# Reshaping a minibinder against an EthD domain protein

The target, an EthD domain-containing protein from Sphingomonadaceae: MLKAVVLLRRKNDLTVDQFIDHYENRHVPLVREVLPTIGRYVRNYLDHTSVSAGRQEGDAPTPYFDVITELWFEDDAAYQAFVAALSDPEVSRRLQEDEERFLDRSIVQTYPVREYVA

The starting binder, a 67-residue minibinder: MSLIAAALAMLSNEDVSDAVLEAAIRLLKSFLRQNEDSTNPDEQVMIAAAKRRLKRLERERERRRSQ

Structure prediction before any mutation:
Amino acid sequence: MLKAVVLLRRKNDLTVDQFIDHYENRHVPLVREVLPTIGRYVRNYLDHTSVSAGRQEGDAPTPYFDVITELWFEDDAAYQAFVAALSDPEVSRRLQEDEERFLDRSIVQTYPVREYVA
Amino acid sequence: MSLIAAALAMLSNEDVSDAVLEAAIRLLKSFLRQNEDSTNPDEQVMIAAAKRRLKRLERERERRRSQ
């Protein structure tokens, strides 16, 4: 079972609302079209207005990331199909072009995940 | 780009089947071919990492074939 998280920052000329709109209504449909074997595809948009009560006395710092995106594959076959689709230059081109519309591509972090559930 | 990075990150933490190893090698070669003329500094960092990863995977493939 394979899982990764991707930490992304919005392009600096977008508001949070514009970022979410593009991600959910343009990028997600594209990803589902060209990479159909992702089992769970979850966007966790960080709410930076939610500051601990002890830190309410000044402007919050500019957030480093706007979203934590989860990718999960049910089995090796789903992962292999995902990798095969990404190997198609046209698929890769379409994804890269769309990423350039809404992401700060200099700020991307990716981690494999070992998930523990109680 | 972020999705390719995610795919490669998942490989580094698991023993992989021959089929997964071959798929990863194909992905890396495709990525390097598509970006061979890149001058973007962030892309160049990723290209260097992909070249190192490809060499490791090709050595592993050869090791398996020698078994």

The site spans target helices, strands and loops, with hydrophobic residues such as Leu71, Tyr79, Phe82 and Leu86 alongside charged Glu99 and Arg105. The binder meets it mainly through its first two helices. All structures and outcomes here come from a model's calculations, with nothing measured. Each design modifies the incumbent, the best design so far, and is compared with it.

## M10F/A23R/E43L

What happens when each helix takes one mutation? Predicted binding is much weaker, with no reliable pose. In helix 1, Met10 lay against target Leu2, Lys3, Ala4, Phe73 and Tyr79, where a rigid ring may fit poorly. Ala23 touched target Val83, and Glu43 paired with target Arg105. Any of the three mutations could be responsible.

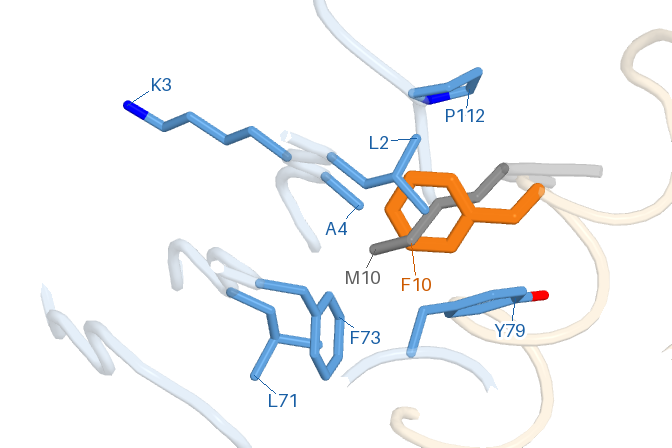
M10F near target Leu2, Phe73 and Tyr79, with the old side chain gray, the new orange and target residues blue. These views use one predicted model apiece and draw its polar contacts as dashes; the text counts only contacts that most of the models share.

## V20A/L27K

How does helix 2 respond to these mutations? They are predicted to destabilize the complex severely, leaving its geometry uncertain. Val20 touched target Asp76, Tyr79 and Gln80, and Leu27 covered target Val83 and Leu86. Alanine plausibly gives up packing, while lysine brings charge to a greasy surface.

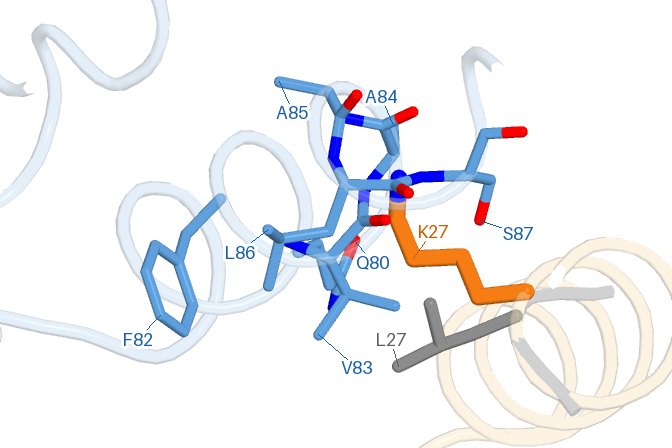
L27K overlaid on the incumbent's pose, beside target Val83, Leu86 and Ser87.

## E14D/D42E

Does the length of two acidic side chains matter? The exchange is predicted to be tolerated, with essentially no change, and the incumbent stays. Loop residue 14 loses its contact with target Leu2, while residue 42 still touches target Ser106. That Leu2 contact seems dispensable.

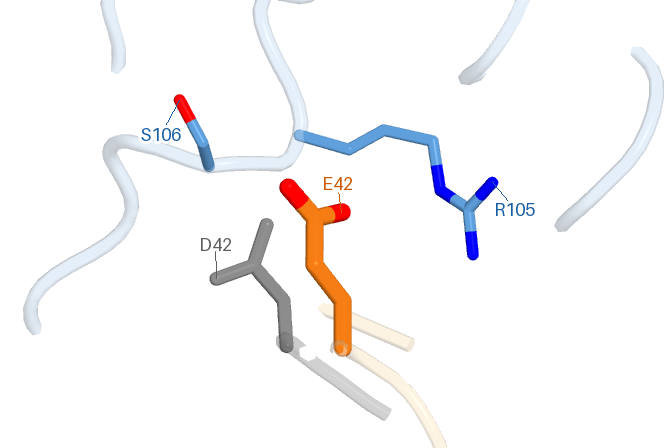
D42E beside target Arg105 and Ser106.

## A7K/E14R/D42N

What follows from making the binder more positive? The design is far inferior by the score, and the model cannot place it confidently. Ala7 sat against target Phe82, its backbone hydrogen-bonded to target Tyr79, so lysine may be too large there. The mutations at 14 and 42, formerly touching target Leu2 and Ser106, could also contribute.

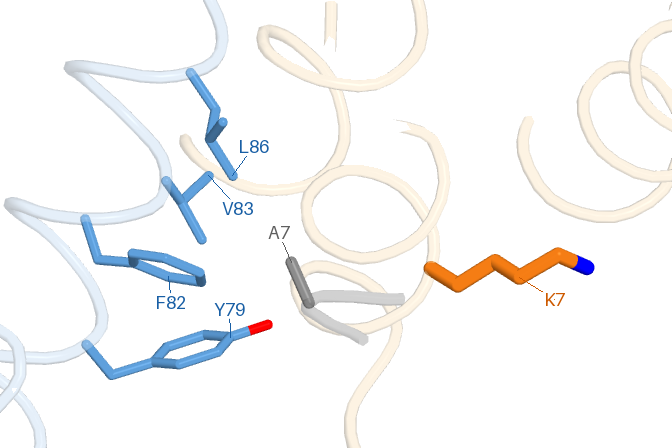
A7K overlaid on the incumbent's pose, near target Tyr79 and Phe82.

## M10Q/A19L/Q34K

Can glutamine replace methionine in this company? The trio is predicted to be very damaging, and no dependable pose emerges. Glutamine puts an amide into Met10's largely hydrophobic seat. Meanwhile Ala19 only grazed target Gln80, and Gln34 touched target Pro89 and hydrogen-bonded to Ser92, so the cause is unresolved.

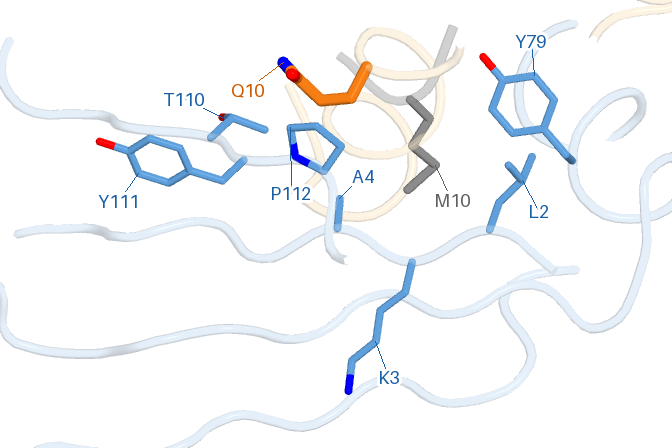
M10Q overlaid on the incumbent's pose, near target Leu2, Ala4 and Tyr79.

## M10Q/Q34R/E43R

How does M10Q fare alongside two arginines? Predicted binding is again far weaker, without a trustworthy pose. Arg43 would put a positive charge where glutamate paired with target Arg105. Met10 and Gln34 are also replaced together again, so their roles cannot be separated.

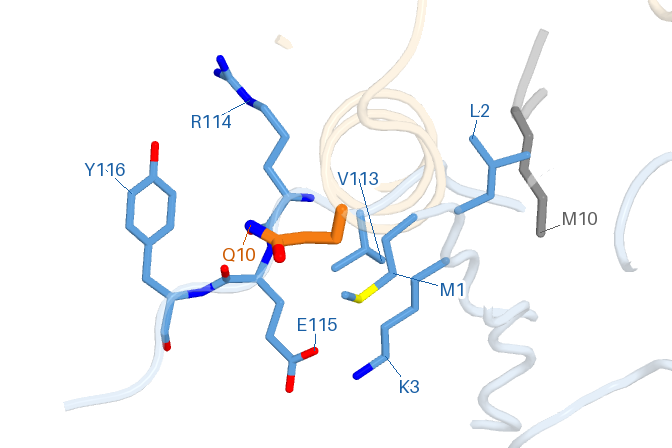
M10Q overlaid on the incumbent's pose, near target Met1, Leu2 and Lys3.

## M1S/S2I

What does rewriting the N-terminus do? It is predicted to strengthen binding greatly, and this design becomes the incumbent. Ile2 keeps the backbone hydrogen bond to target Glu99 and adds packing against target Leu8 and Val108. Ser1 supplies a side-chain bond to Glu99, as Ser2 did before. The added hydrophobic burial probably helps, and the gain comes despite residues 42 and 43 losing their target contacts.

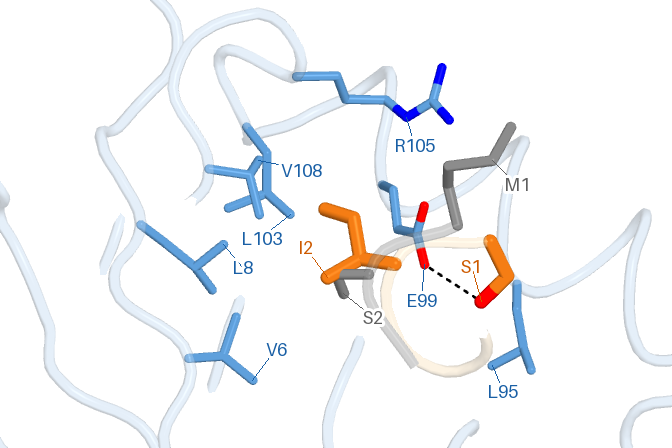
S2I and M1S near target Leu8, Glu99 and Val108.

## L3M/S17K

What comes of changing the start of helix 1 and the following loop? Predicted binding is weaker. Leu3 touched target Leu71, Leu86 and Leu95; Met3 leaves Leu95 but adds Val31, Leu35, Tyr41 and Phe82. Lys17 turns a hydrogen bond with target Asp76 into a salt bridge. Both look reasonable, though Ser1's bond to Glu99 and some helix 1 packing disappear.

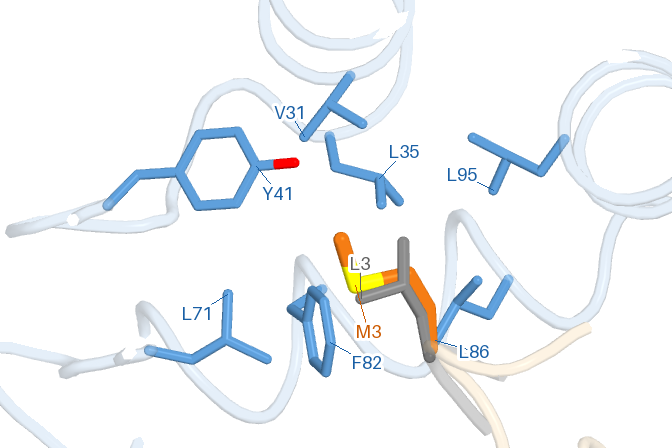
L3M among target Val31, Leu35, Tyr41, Leu71 and Phe82.

## S1N/V16I

How do two slightly larger loop residues fare? They are predicted to destabilize the complex. Asn1 trades the bond to target Glu99 for one to Ser92 and touches target Leu95 and Gln96, perhaps a poorer arrangement. Val16 only brushed target Leu2, and Ile16 makes no lasting contact.

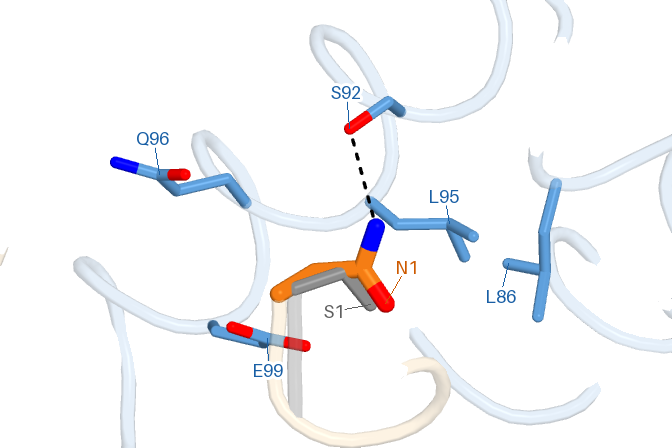
S1N near target Ser92, Leu95, Gln96 and Glu99.

## L3F/V20R

What about a ring at 3 and a charge at 20? The pair is predicted to weaken binding sharply. Phe3 adds target Val31, Leu35 and Phe82, and Arg20 forms a salt bridge with target Asp76. However, Ser1's hydrogen bond and packing by Ile4 and Ala7 are lost. The added bulk may unseat helix 1.

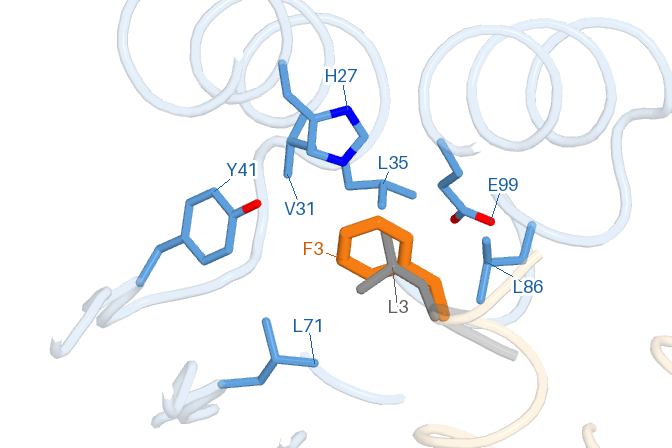
L3F among target Val31, Leu35, Leu71 and Leu86.

## L3M/N40E

How does Met3 do with a different partner? This design is superior by the score and becomes the incumbent. Flexible Met3 reaches the same hydrophobic residues as before, and Ser1 again loses its bond. Loop residue 40 has no steady target contact as either residue. The opposite outcomes with L3M suggest that its partner matters, though the contacts do not explain how.

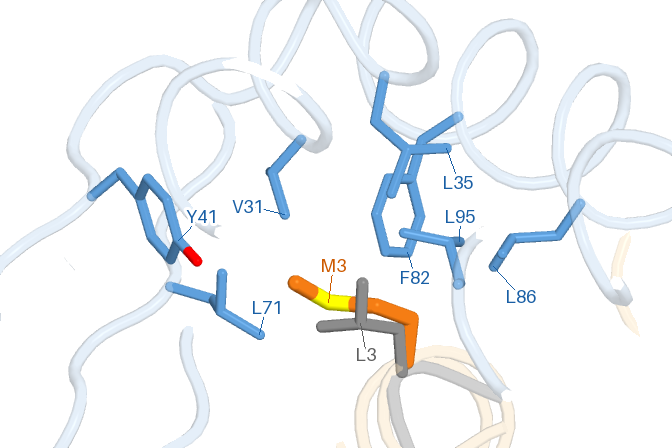
L3M near target Val31, Leu35, Phe82 and Leu86.

## V20T/D42F/E43N

What if threonine enters helix 2 while helix 3 sheds two acids? The combination is predicted to stabilize the complex substantially and is carried forward. Thr20, shaped like valine, keeps target Tyr79, leaves Asp76 and hydrogen-bonds to Gln80. Positions 42 and 43 return to the interface: Phe42 lies against target Arg105 and Val108, and Asn43 hydrogen-bonds to Arg105. Ser1 regains its bond too. No single mutation can claim the gain.

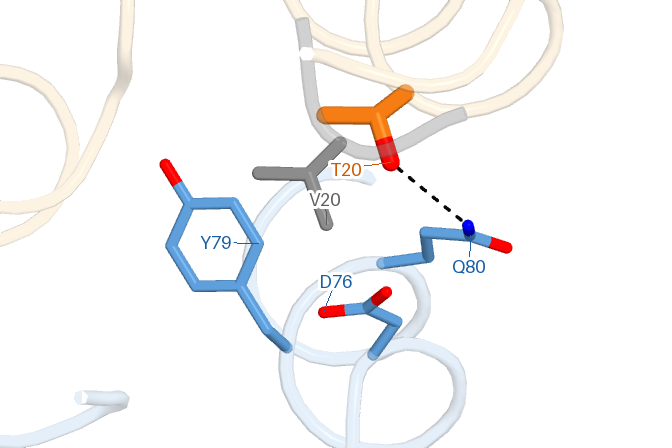
V20T beside target Asp76, Tyr79 and Gln80.

## A9S/I47V

Do two modest mutations in helices 1 and 3 register? Predicted binding is about the same, so the incumbent stands. Ser9 settles against target Pro112, which alanine only skimmed, and position 47 stays off the target. Both seem peripheral.

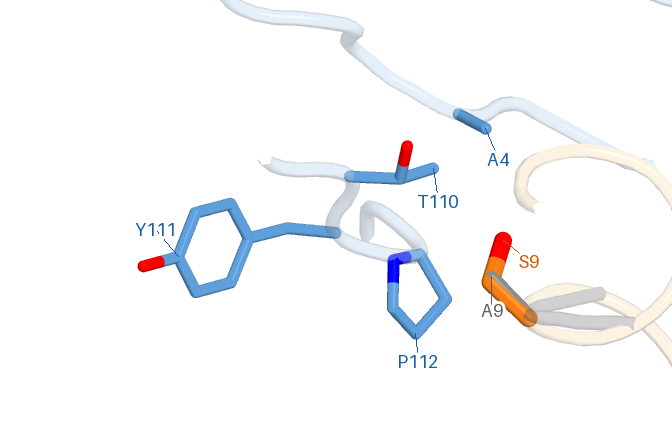
A9S near target Thr110, Tyr111 and Pro112.

## S1I/Q34Y/N43L

What happens when three polar residues become more hydrophobic? The design is predicted to be markedly inferior. Ile1 holds only a backbone bond to target Glu99, and Leu43 loses target Arg105. Tyr34 leaves target Pro89 and Ser92 for Gln96, Glu97 and a hydrogen bond to Glu100. The new contacts apparently cannot repay the lost ones.

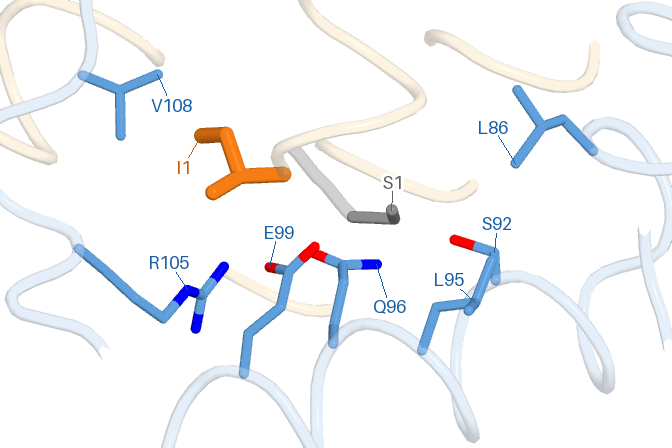
S1I near target Leu95, Gln96 and Glu99.

## L11M/N35W

What do mutations at the rim achieve? They are predicted to weaken binding. Leu11 and Asn35 hardly reached target Tyr79 and Gln96, respectively. Met11 now covers Tyr79 and Val83, while Trp35 lies on Gln96 and hydrogen-bonds to Ser92. These added contacts leave the decline unexplained.

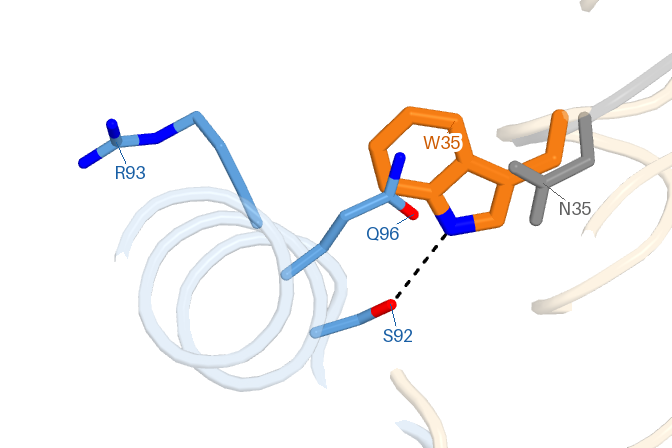
N35W beside target Ser92, Arg93 and Gln96.

## S1R/A19L/L27A

How does arginine at the terminus combine with resizing two helix 2 residues? Predicted binding is far weaker, with no settled pose. Ala27 likely cannot cover target Val83 and Leu86 as leucine did. Arginine could pair with target Glu99 but may not fit Ser1's place, and Leu19 adds bulk near target Gln80.

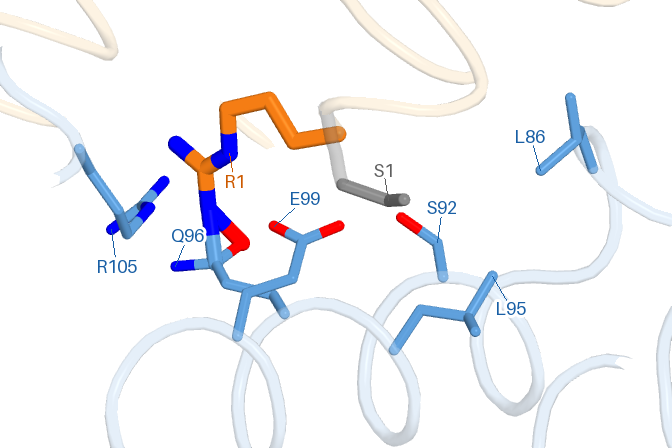
S1R overlaid on the incumbent's pose, near target Leu95 and Glu99.

## What the predictions favor

The best design carries M1S/S2I/L3M/V20T/N40E/D42F/E43N, with a confidently modelled interface and much stronger predicted binding than the start: SIMIAAALAMLSNEDVSDATLEAAIRLLKSFLRQNEDSTEPFNQVMIAAAKRRLKRLERERERRRSQ

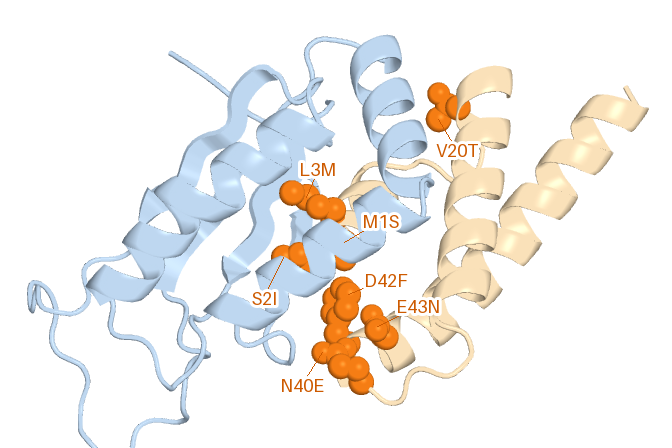
The final complex, with the target pale blue, the binder pale orange and mutated side chains as orange spheres.

The predictions favor a hydrophobic core: Ile2 against target Leu8 and Val108, flexible Met3 among target Val31, Leu35, Leu71, Phe82 and Leu86, Met10 by target Phe73 and Tyr79, and Leu27 over target Val83 and Leu86. Small Ala7 sits close to target Tyr79.

Around this core, they favor compact polar groups: binder Ser1, Thr20, Ser30 and Gln34 bond to target Glu99, Gln80, Ser87 and Ser92, respectively. Target Arg105 receives an aromatic neighbor in Phe42, a hydrogen bond from Asn43 and, in the final model, a salt bridge from Glu40.

They disfavor designs that replace Met10, Leu27 or Gln34, put long basic residues at 7 or 20, or enlarge Ser1. Those mutations always came with others, so each warning is provisional. Extra contacts alone do not ensure stronger predicted binding.